Student: A phenylalanine sits on a strand at this site, with loops on either side. The target is a DUF5991 domain-containing protein from Sphingomonadales, possibly just one domain of it.

Target sequence: MTRSTIRFAVLGMAAFAVASATAAPAGWNGTYLYEQSLGPNLTREVVPFVNHRLVLDQRGCRLTVRGYQTDEQIICDAVRRGAGLEIRFRSYADGSTANKYGVKIYRPGQPLFALTKETGGLTTTWQSYTHKPERAKQGVFFRKS

Starting minibinder: MKAVSFERFAFKVPDDLRAKFKYDGDGNLQLRVYEPDASESNPIQIVTIDKDDPGRPTAKTPPELQQ

How do they meet?

Tutor: The structures and binding effects here, however plausible, are computed rather than measured. That phenylalanine is the target's Phe49. The binder's second strand runs alongside it, with Ala10 and Lys12 making backbone hydrogen bonds to target Phe49 and Val47. The target's loops carry Leu42 to Val46 and Gly67 to Gln69. Each step mutates the current lead, initially this starting binder.

Student: What about K12R, L31F and G55E? Binder Lys12 also forms a salt bridge with target Glu35, Leu31 grazes target Val46, and Gly55's backbone bonds to target Gln69.

Tutor: The predicted effect is negative, so the start remains the current lead. The variant has no reliable pose, and the cause could be any of the three.

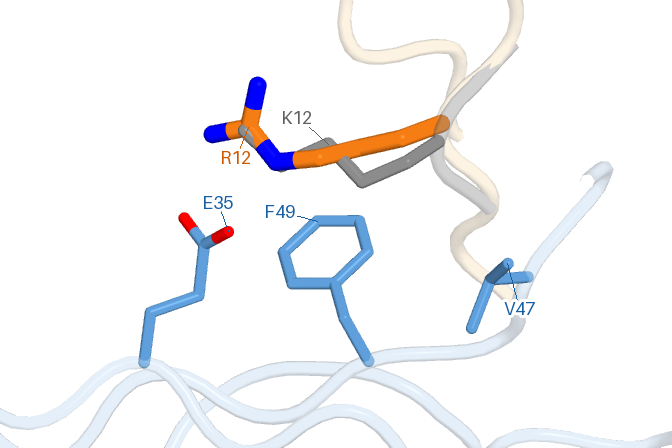
K12R laid onto the earlier pose, with the old side chain gray, the new one orange, and target Glu35, Val47 and Phe49 blue. Dashes in these pictures mark polar contacts in a single prediction; the discussion ignores those that don't recur across predictions.

Student: And K12E, L17R and P57I? Lys12 pairs with target Glu35, Pro57 rests against target Tyr68, and Leu17 has no lasting contact.

Tutor: This ranks worse. Its placement is uncertain, but a glutamate at 12 could plausibly be repelled by target Glu35.

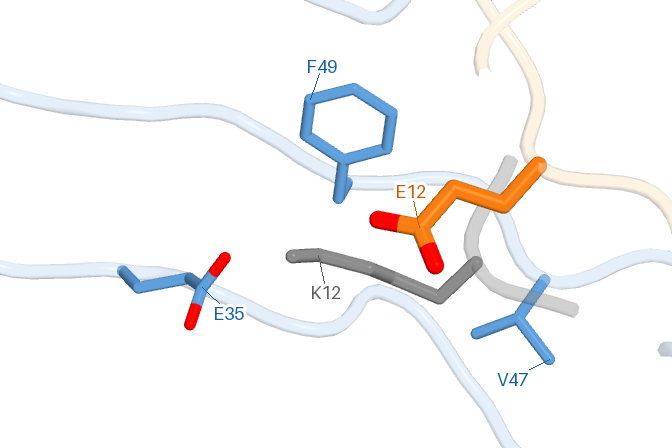
K12E beside target Glu35, Val47 and Phe49.

Student: How do F11I, L17H and I44L fare? Binder Phe11 nestles among target Val46, Val47, Pro48 and Tyr68; the other two lack steady contacts.

Tutor: The variant is expected to be a weaker binder. No dependable pose emerges, though a smaller, branched isoleucine may fail to span the hydrophobic patch that the ring covers.

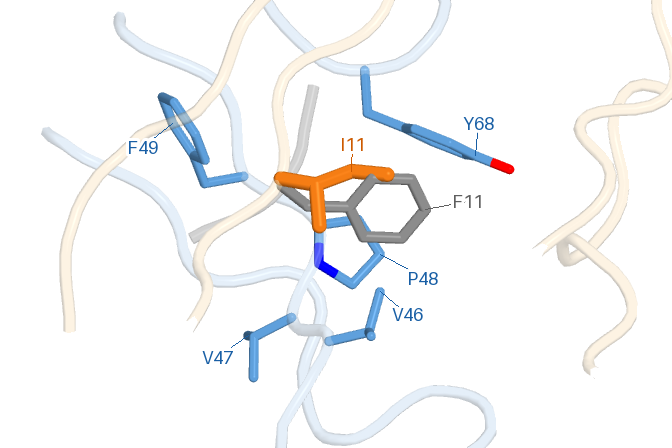
F11I among target Val46, Val47, Pro48, Phe49 and Tyr68.

Student: What of M1R, I44S and G55Y? Met1 brushes target Glu45, Ile44 has no regular partner, and Gly55 bonds to target Gln69.

Tutor: It ranks about the same, and nothing is kept. With the pose unresolved, contacts cannot say why.

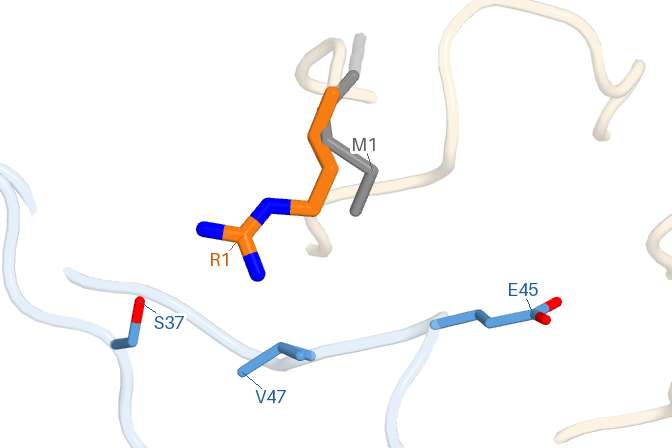
M1R near target Ser37, Glu45 and Val47.

Student: E35D, E40D and I44F all change binder residues without steady target contacts. What happens?

Tutor: The predicted effect is neutral, so the current lead stays. Phe44 just reaches target Glu45, and binder Val13 now meets target Val46. Both acid swaps preserve charge, and the added contacts seem too minor to matter.

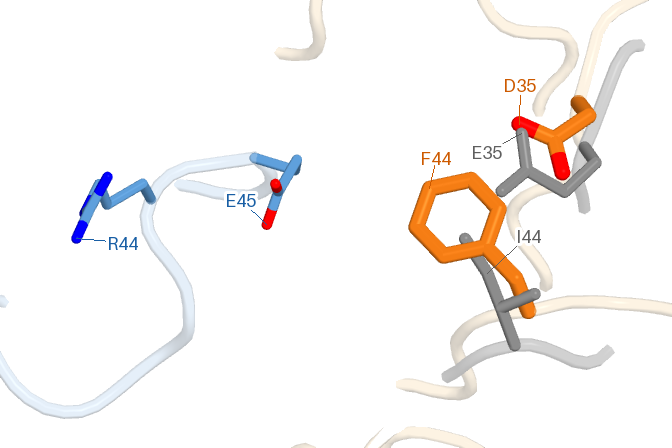
I44F and E35D with target Arg44 and Glu45.

Student: What about A10E with K12M? Both old residues pair with the target's strand, where Ala10 lies against Phe49 and Gly67, and Lys12 reaches Glu35.

Tutor: That ranks worse and gives no trustworthy pose. An acid beside target Phe49 may be unwelcome, or methionine may not repay the lost salt bridge.

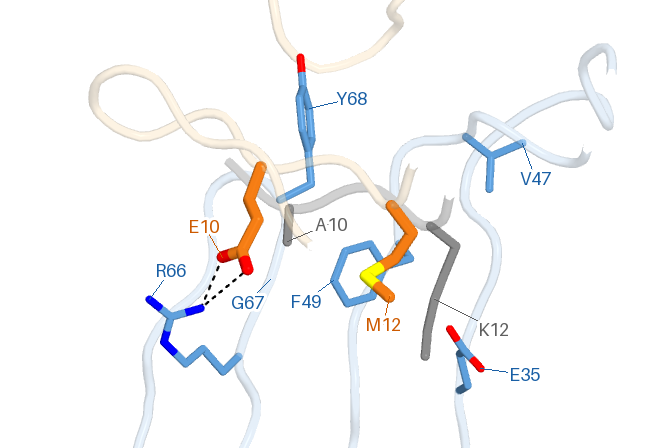
A10E and K12M with target Glu35, Val47, Phe49 and Gly67.

Student: Suppose that alanine by target Phe49 takes A10K, with L17D away from the contacts?

Tutor: The ranking is essentially unchanged, and neither is kept. Lys10 still touches target Phe49 and Gly67 but loses the backbone bond. Binder Met1 and Val13 gain contacts with target Glu45 and Val46, perhaps compensating.

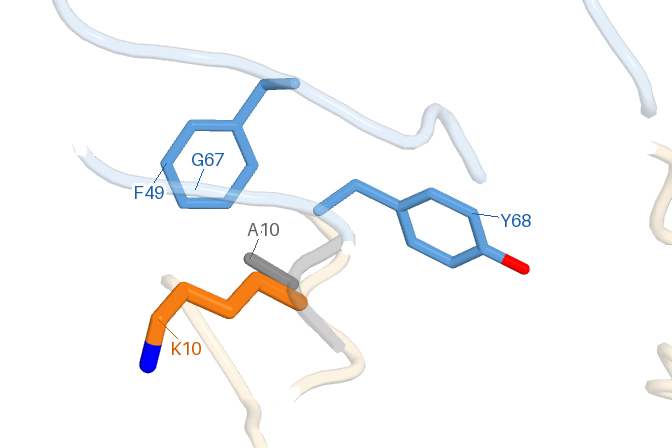
A10K next to target Phe49, Gly67 and Tyr68.

Student: And A10S, K12E and P57K, where the old residues meet target Phe49, Glu35 and Tyr68, respectively?

Tutor: A weaker binder is expected, with no clear placement. Both variants containing Glu12 rank worse, which fits repulsion from target Glu35, although neither isolates it.

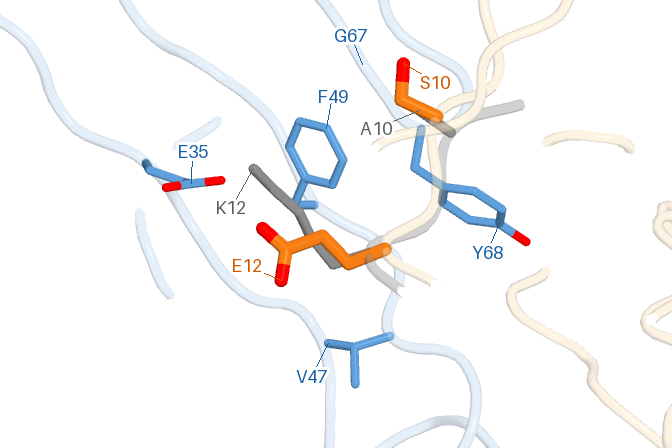
A10S and K12E with target Glu35, Val47, Phe49 and Gly67.

Student: How about R8K, A10S and K20L? Arg8 shares a backbone bond with target Gln69 and a salt bridge with target Asp71, but sits near the target's positive Lys100. Ala10 adjoins target Phe49; Lys20 has no steady partner.

Tutor: It ranks about level, so the current lead stands. The pose is doubtful, but the result suggests that serine at 10 does not alone explain the previous loss.

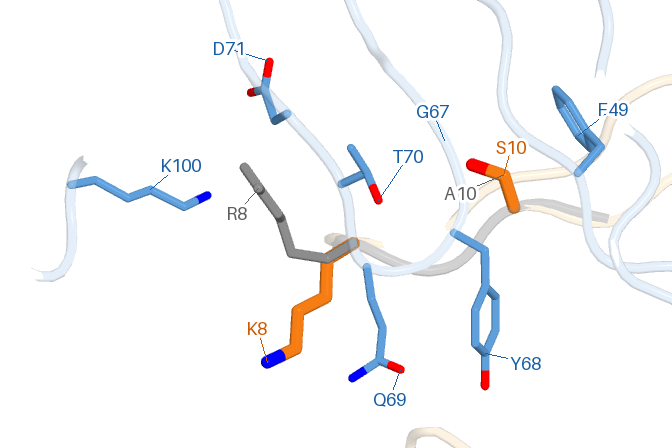
A10S and R8K with target Phe49, Gln69, Asp71 and Lys100.

Student: What do F11E, E35T and A59R do? Phe11 covers the hydrophobic patch, Ala59 touches target Leu42, and the binder's Glu35 has no stable contact.

Tutor: Their predicted effect is negative. Without a credible pose I can only infer the reason: charged groups are costly to strip of water, and these would face nonpolar surfaces.

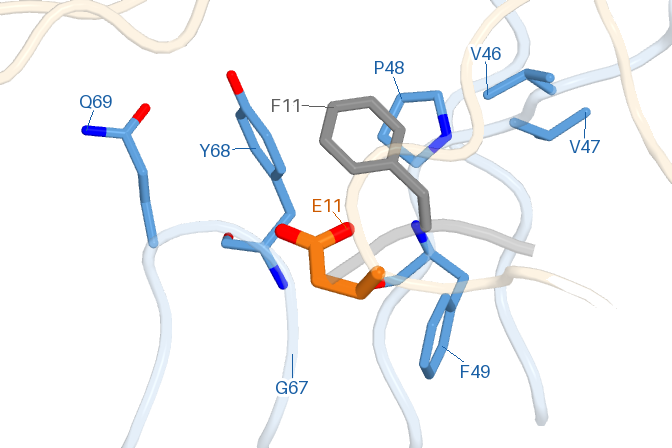
F11E laid onto the earlier pose, with target Val46, Val47, Pro48 and Tyr68.

Student: And R8H with K12N, replacing the salt-bridge partners of target Asp71 and Glu35?

Tutor: The predicted effect is roughly neutral, and neither carries forward. Both salt bridges go, but the backbone bonds survive and Asn12 hydrogen-bonds to target Glu35. Binder Val13 meets target Val46, while Pro14 touches target Arg44 and Asp16 pairs with its charge. The original salt bridges appear replaceable.

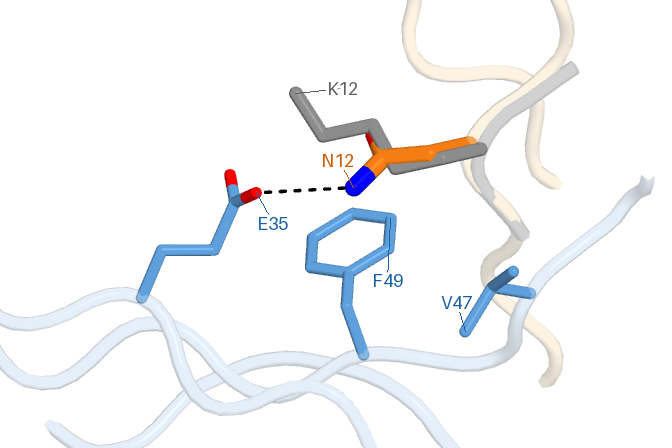
K12N facing target Glu35, Val47 and Phe49.

Student: R8T and K12F replace those same partners, alongside R56N at a position with no steady contact. How does that step go?

Tutor: It ranks better and becomes the current lead. Thr8 and Phe12 retain the backbone bonds, the new ring lies across target Glu35, Val47 and Phe49, and binder Met1 settles against target Glu45. Aromatic packing may help, as may removing a positive charge near target Lys100; the credit cannot be divided.

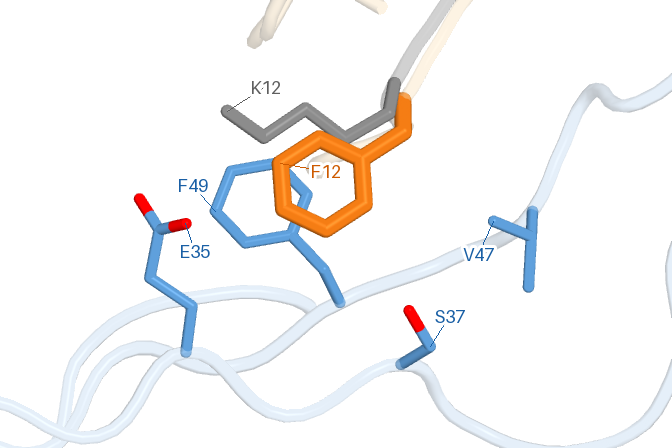
K12F with target Glu35, Ser37, Val47 and Phe49.

Student: What about F11L and Q45L? In this lead, Phe11's patch includes target Leu42, and Gln45 touches and hydrogen-bonds to target Thr43.

Tutor: This is expected to be a much weaker binder, and its pose is unsettled. Every variant replacing Phe11 loses ground, suggesting that the ring matters, though losing the glutamine's hydrogen bond could contribute.

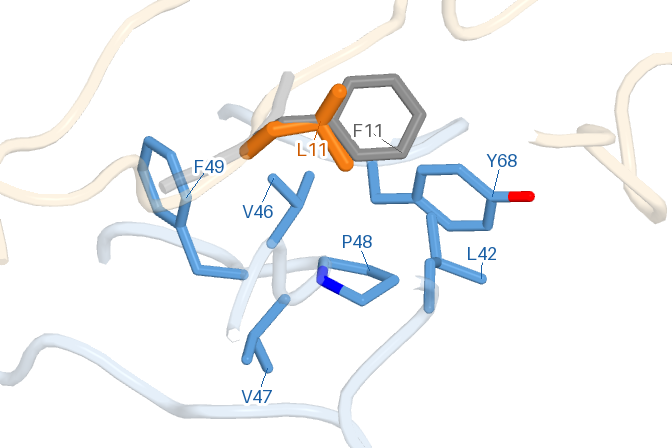
F11L among target Leu42, Val46, Pro48 and Tyr68.

Student: And M1H with V47I? Met1 lies against target Glu45, and the binder's Val47 against target Leu42.

Tutor: The predicted effect is strongly positive, and both join the current lead. Ile47 reaches target Leu42, Thr43 and Val46, while His1 hydrogen-bonds to target Glu35. Target Gln69 gains a bond from binder Thr8 and loses the one from Gly55. Isoleucine's extra carbon probably fills space against the loop, but histidine may share the credit.

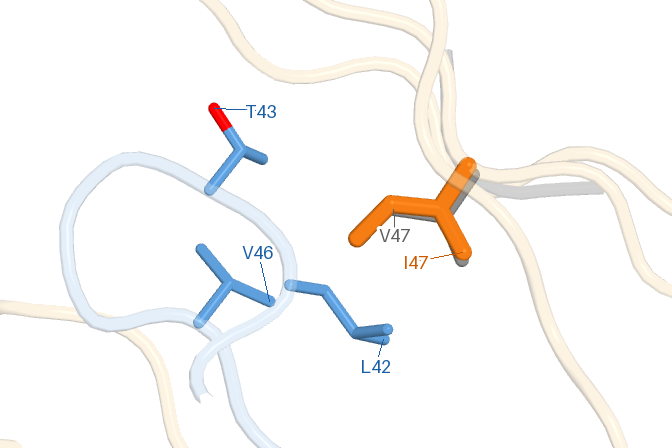
V47I beside target Leu42, Thr43 and Val46.

Student: What follows from T8N, Y34R and P54G? Thr8 bonds to target Gln69, which Pro54 touches while its backbone bonds to target Tyr68. Tyr34 has no consistent contact.

Tutor: The design ranks far worse, with no convincing pose. Trading rigid proline for flexible glycine may loosen that binder loop, and asparagine may not reproduce threonine's bonding.

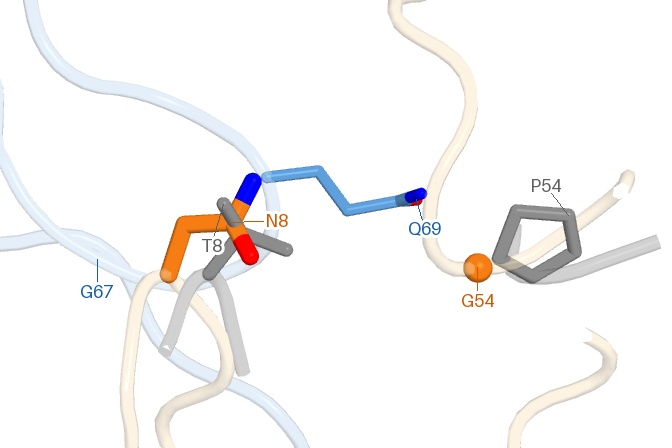
T8N and P54G near target Gly67 and Gln69.

Student: How about V4L, V13F and Q45T? Val4 skims target Phe49, Val13 touches target Val46, and Gln45 rests on target Thr43.

Tutor: The predicted effect is strongly negative. The new contacts are unknown; phenylalanine might crowd target Val46, or the shorter threonine might fall short of the loop.

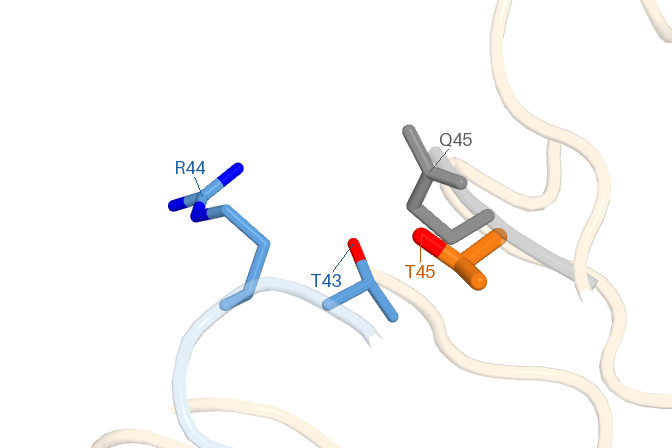
Q45T laid onto the earlier pose, with target Thr43 and Arg44.

Student: And I47G, I49T and P54M? Ile47 contacts target Leu42, Thr43 and Val46, Ile49 grazes target Tyr68, and Pro54 meets target Tyr68 and Gln69.

Tutor: A much weaker binder is expected. The pose shifts, and none of the new residues holds a contact. Binder Leu17 finds target Arg44, but His1 and Thr8 lose hydrogen bonds to target Glu35 and Gln69, and Pro57 leaves target Leu42. Removing packing against both target loops probably unseats the binder.

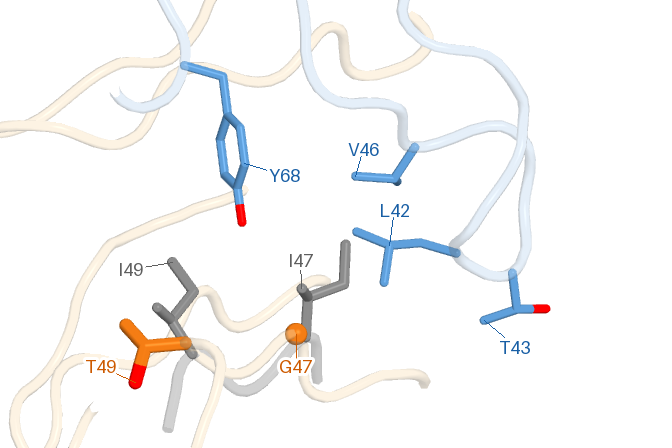
I47G and I49T with target Leu42, Thr43, Val46 and Tyr68.

Student: What of S41D, I44S and Q45Y? Ser41 has no steady partner, Ile44 now lies against target Arg44, and Gln45 against target Thr43.

Tutor: This is expected to be a stronger binder and becomes the current lead. Tyr45 covers target Thr43 and Arg44, and binder Leu17 also meets that arginine. Asp41 and Ser44 make no lasting contacts, so the broad tyrosine ring is a likely contributor, though it is not tested alone.

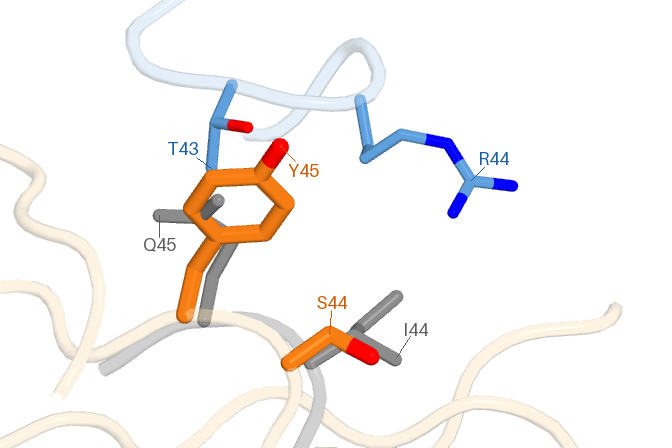
Q45Y and I44S beside target Thr43 and Arg44.

Student: And F12Y with P57I? Phe12 lies over target Glu35, Val47 and Phe49, and Pro57 touches target Leu42 and Tyr68.

Tutor: It ranks worse, so neither is kept. The old contacts persist, Tyr12 adds a hydrogen bond to target Asn51, and Ile57 also reaches target Pro48. Those contacts do not explain the loss; perhaps burying the hydroxyl or giving up proline's rigidity has a cost.

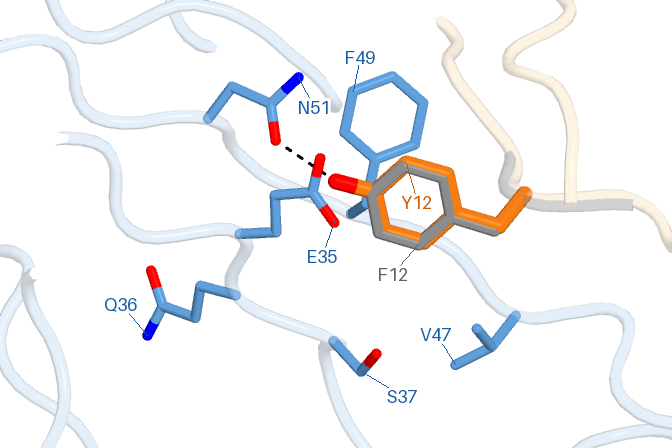
F12Y with target Glu35, Val47, Phe49 and Asn51.

Student: Which design comes out best overall?

Tutor: The one carrying M1H, R8T, K12F, S41D, I44S, Q45Y, V47I and R56N. It ranks far better than the start, and its interface is predicted with confidence.

Final sequence: HKAVSFETFAFFVPDDLRAKFKYDGDGNLQLRVYEPDASEDNPSYIITIDKDDPGNPTAKTPPELQQ

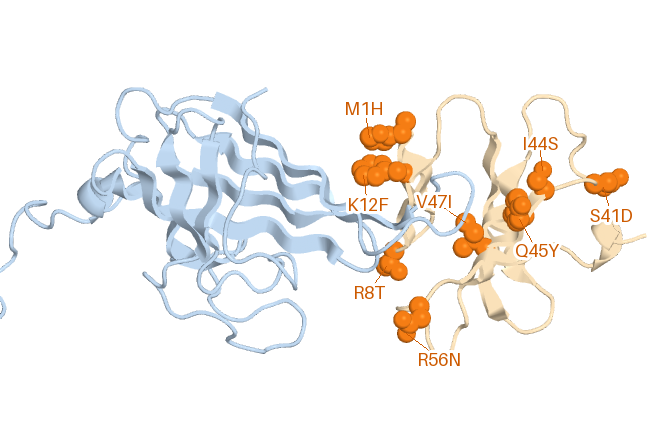
The final complex, with the target pale blue, the binder pale orange, and side chains that differ from the start as orange spheres.

Student: So what does this target want from a binder?

Tutor: The predictions favor a paired strand with hydrophobic packing around it. Binder positions 8, 10 and 12 supply backbone bonds to target Gln69, Phe49 and Val47, with threonine, alanine and phenylalanine in the best design. Phenylalanine at 11 spans the patch from target Leu42 and Val46 to Tyr68.

Against the target's loop from Leu42 to Val46, the favored design places a branched hydrophobic isoleucine at 47 and an aromatic tyrosine at 45. It keeps prolines at 54 and 57 beside target Tyr68, and offers target Glu35 a hydrogen bond from histidine at 1.

Because the mutations come in groups, the cautions are inferences too. The predictions argue against replacing Phe11 or those prolines, putting an acid at 10 or 12, adding bulk at 13, or removing the side chain at 47. They favor close packing around the paired strand over preserving the starting salt bridges.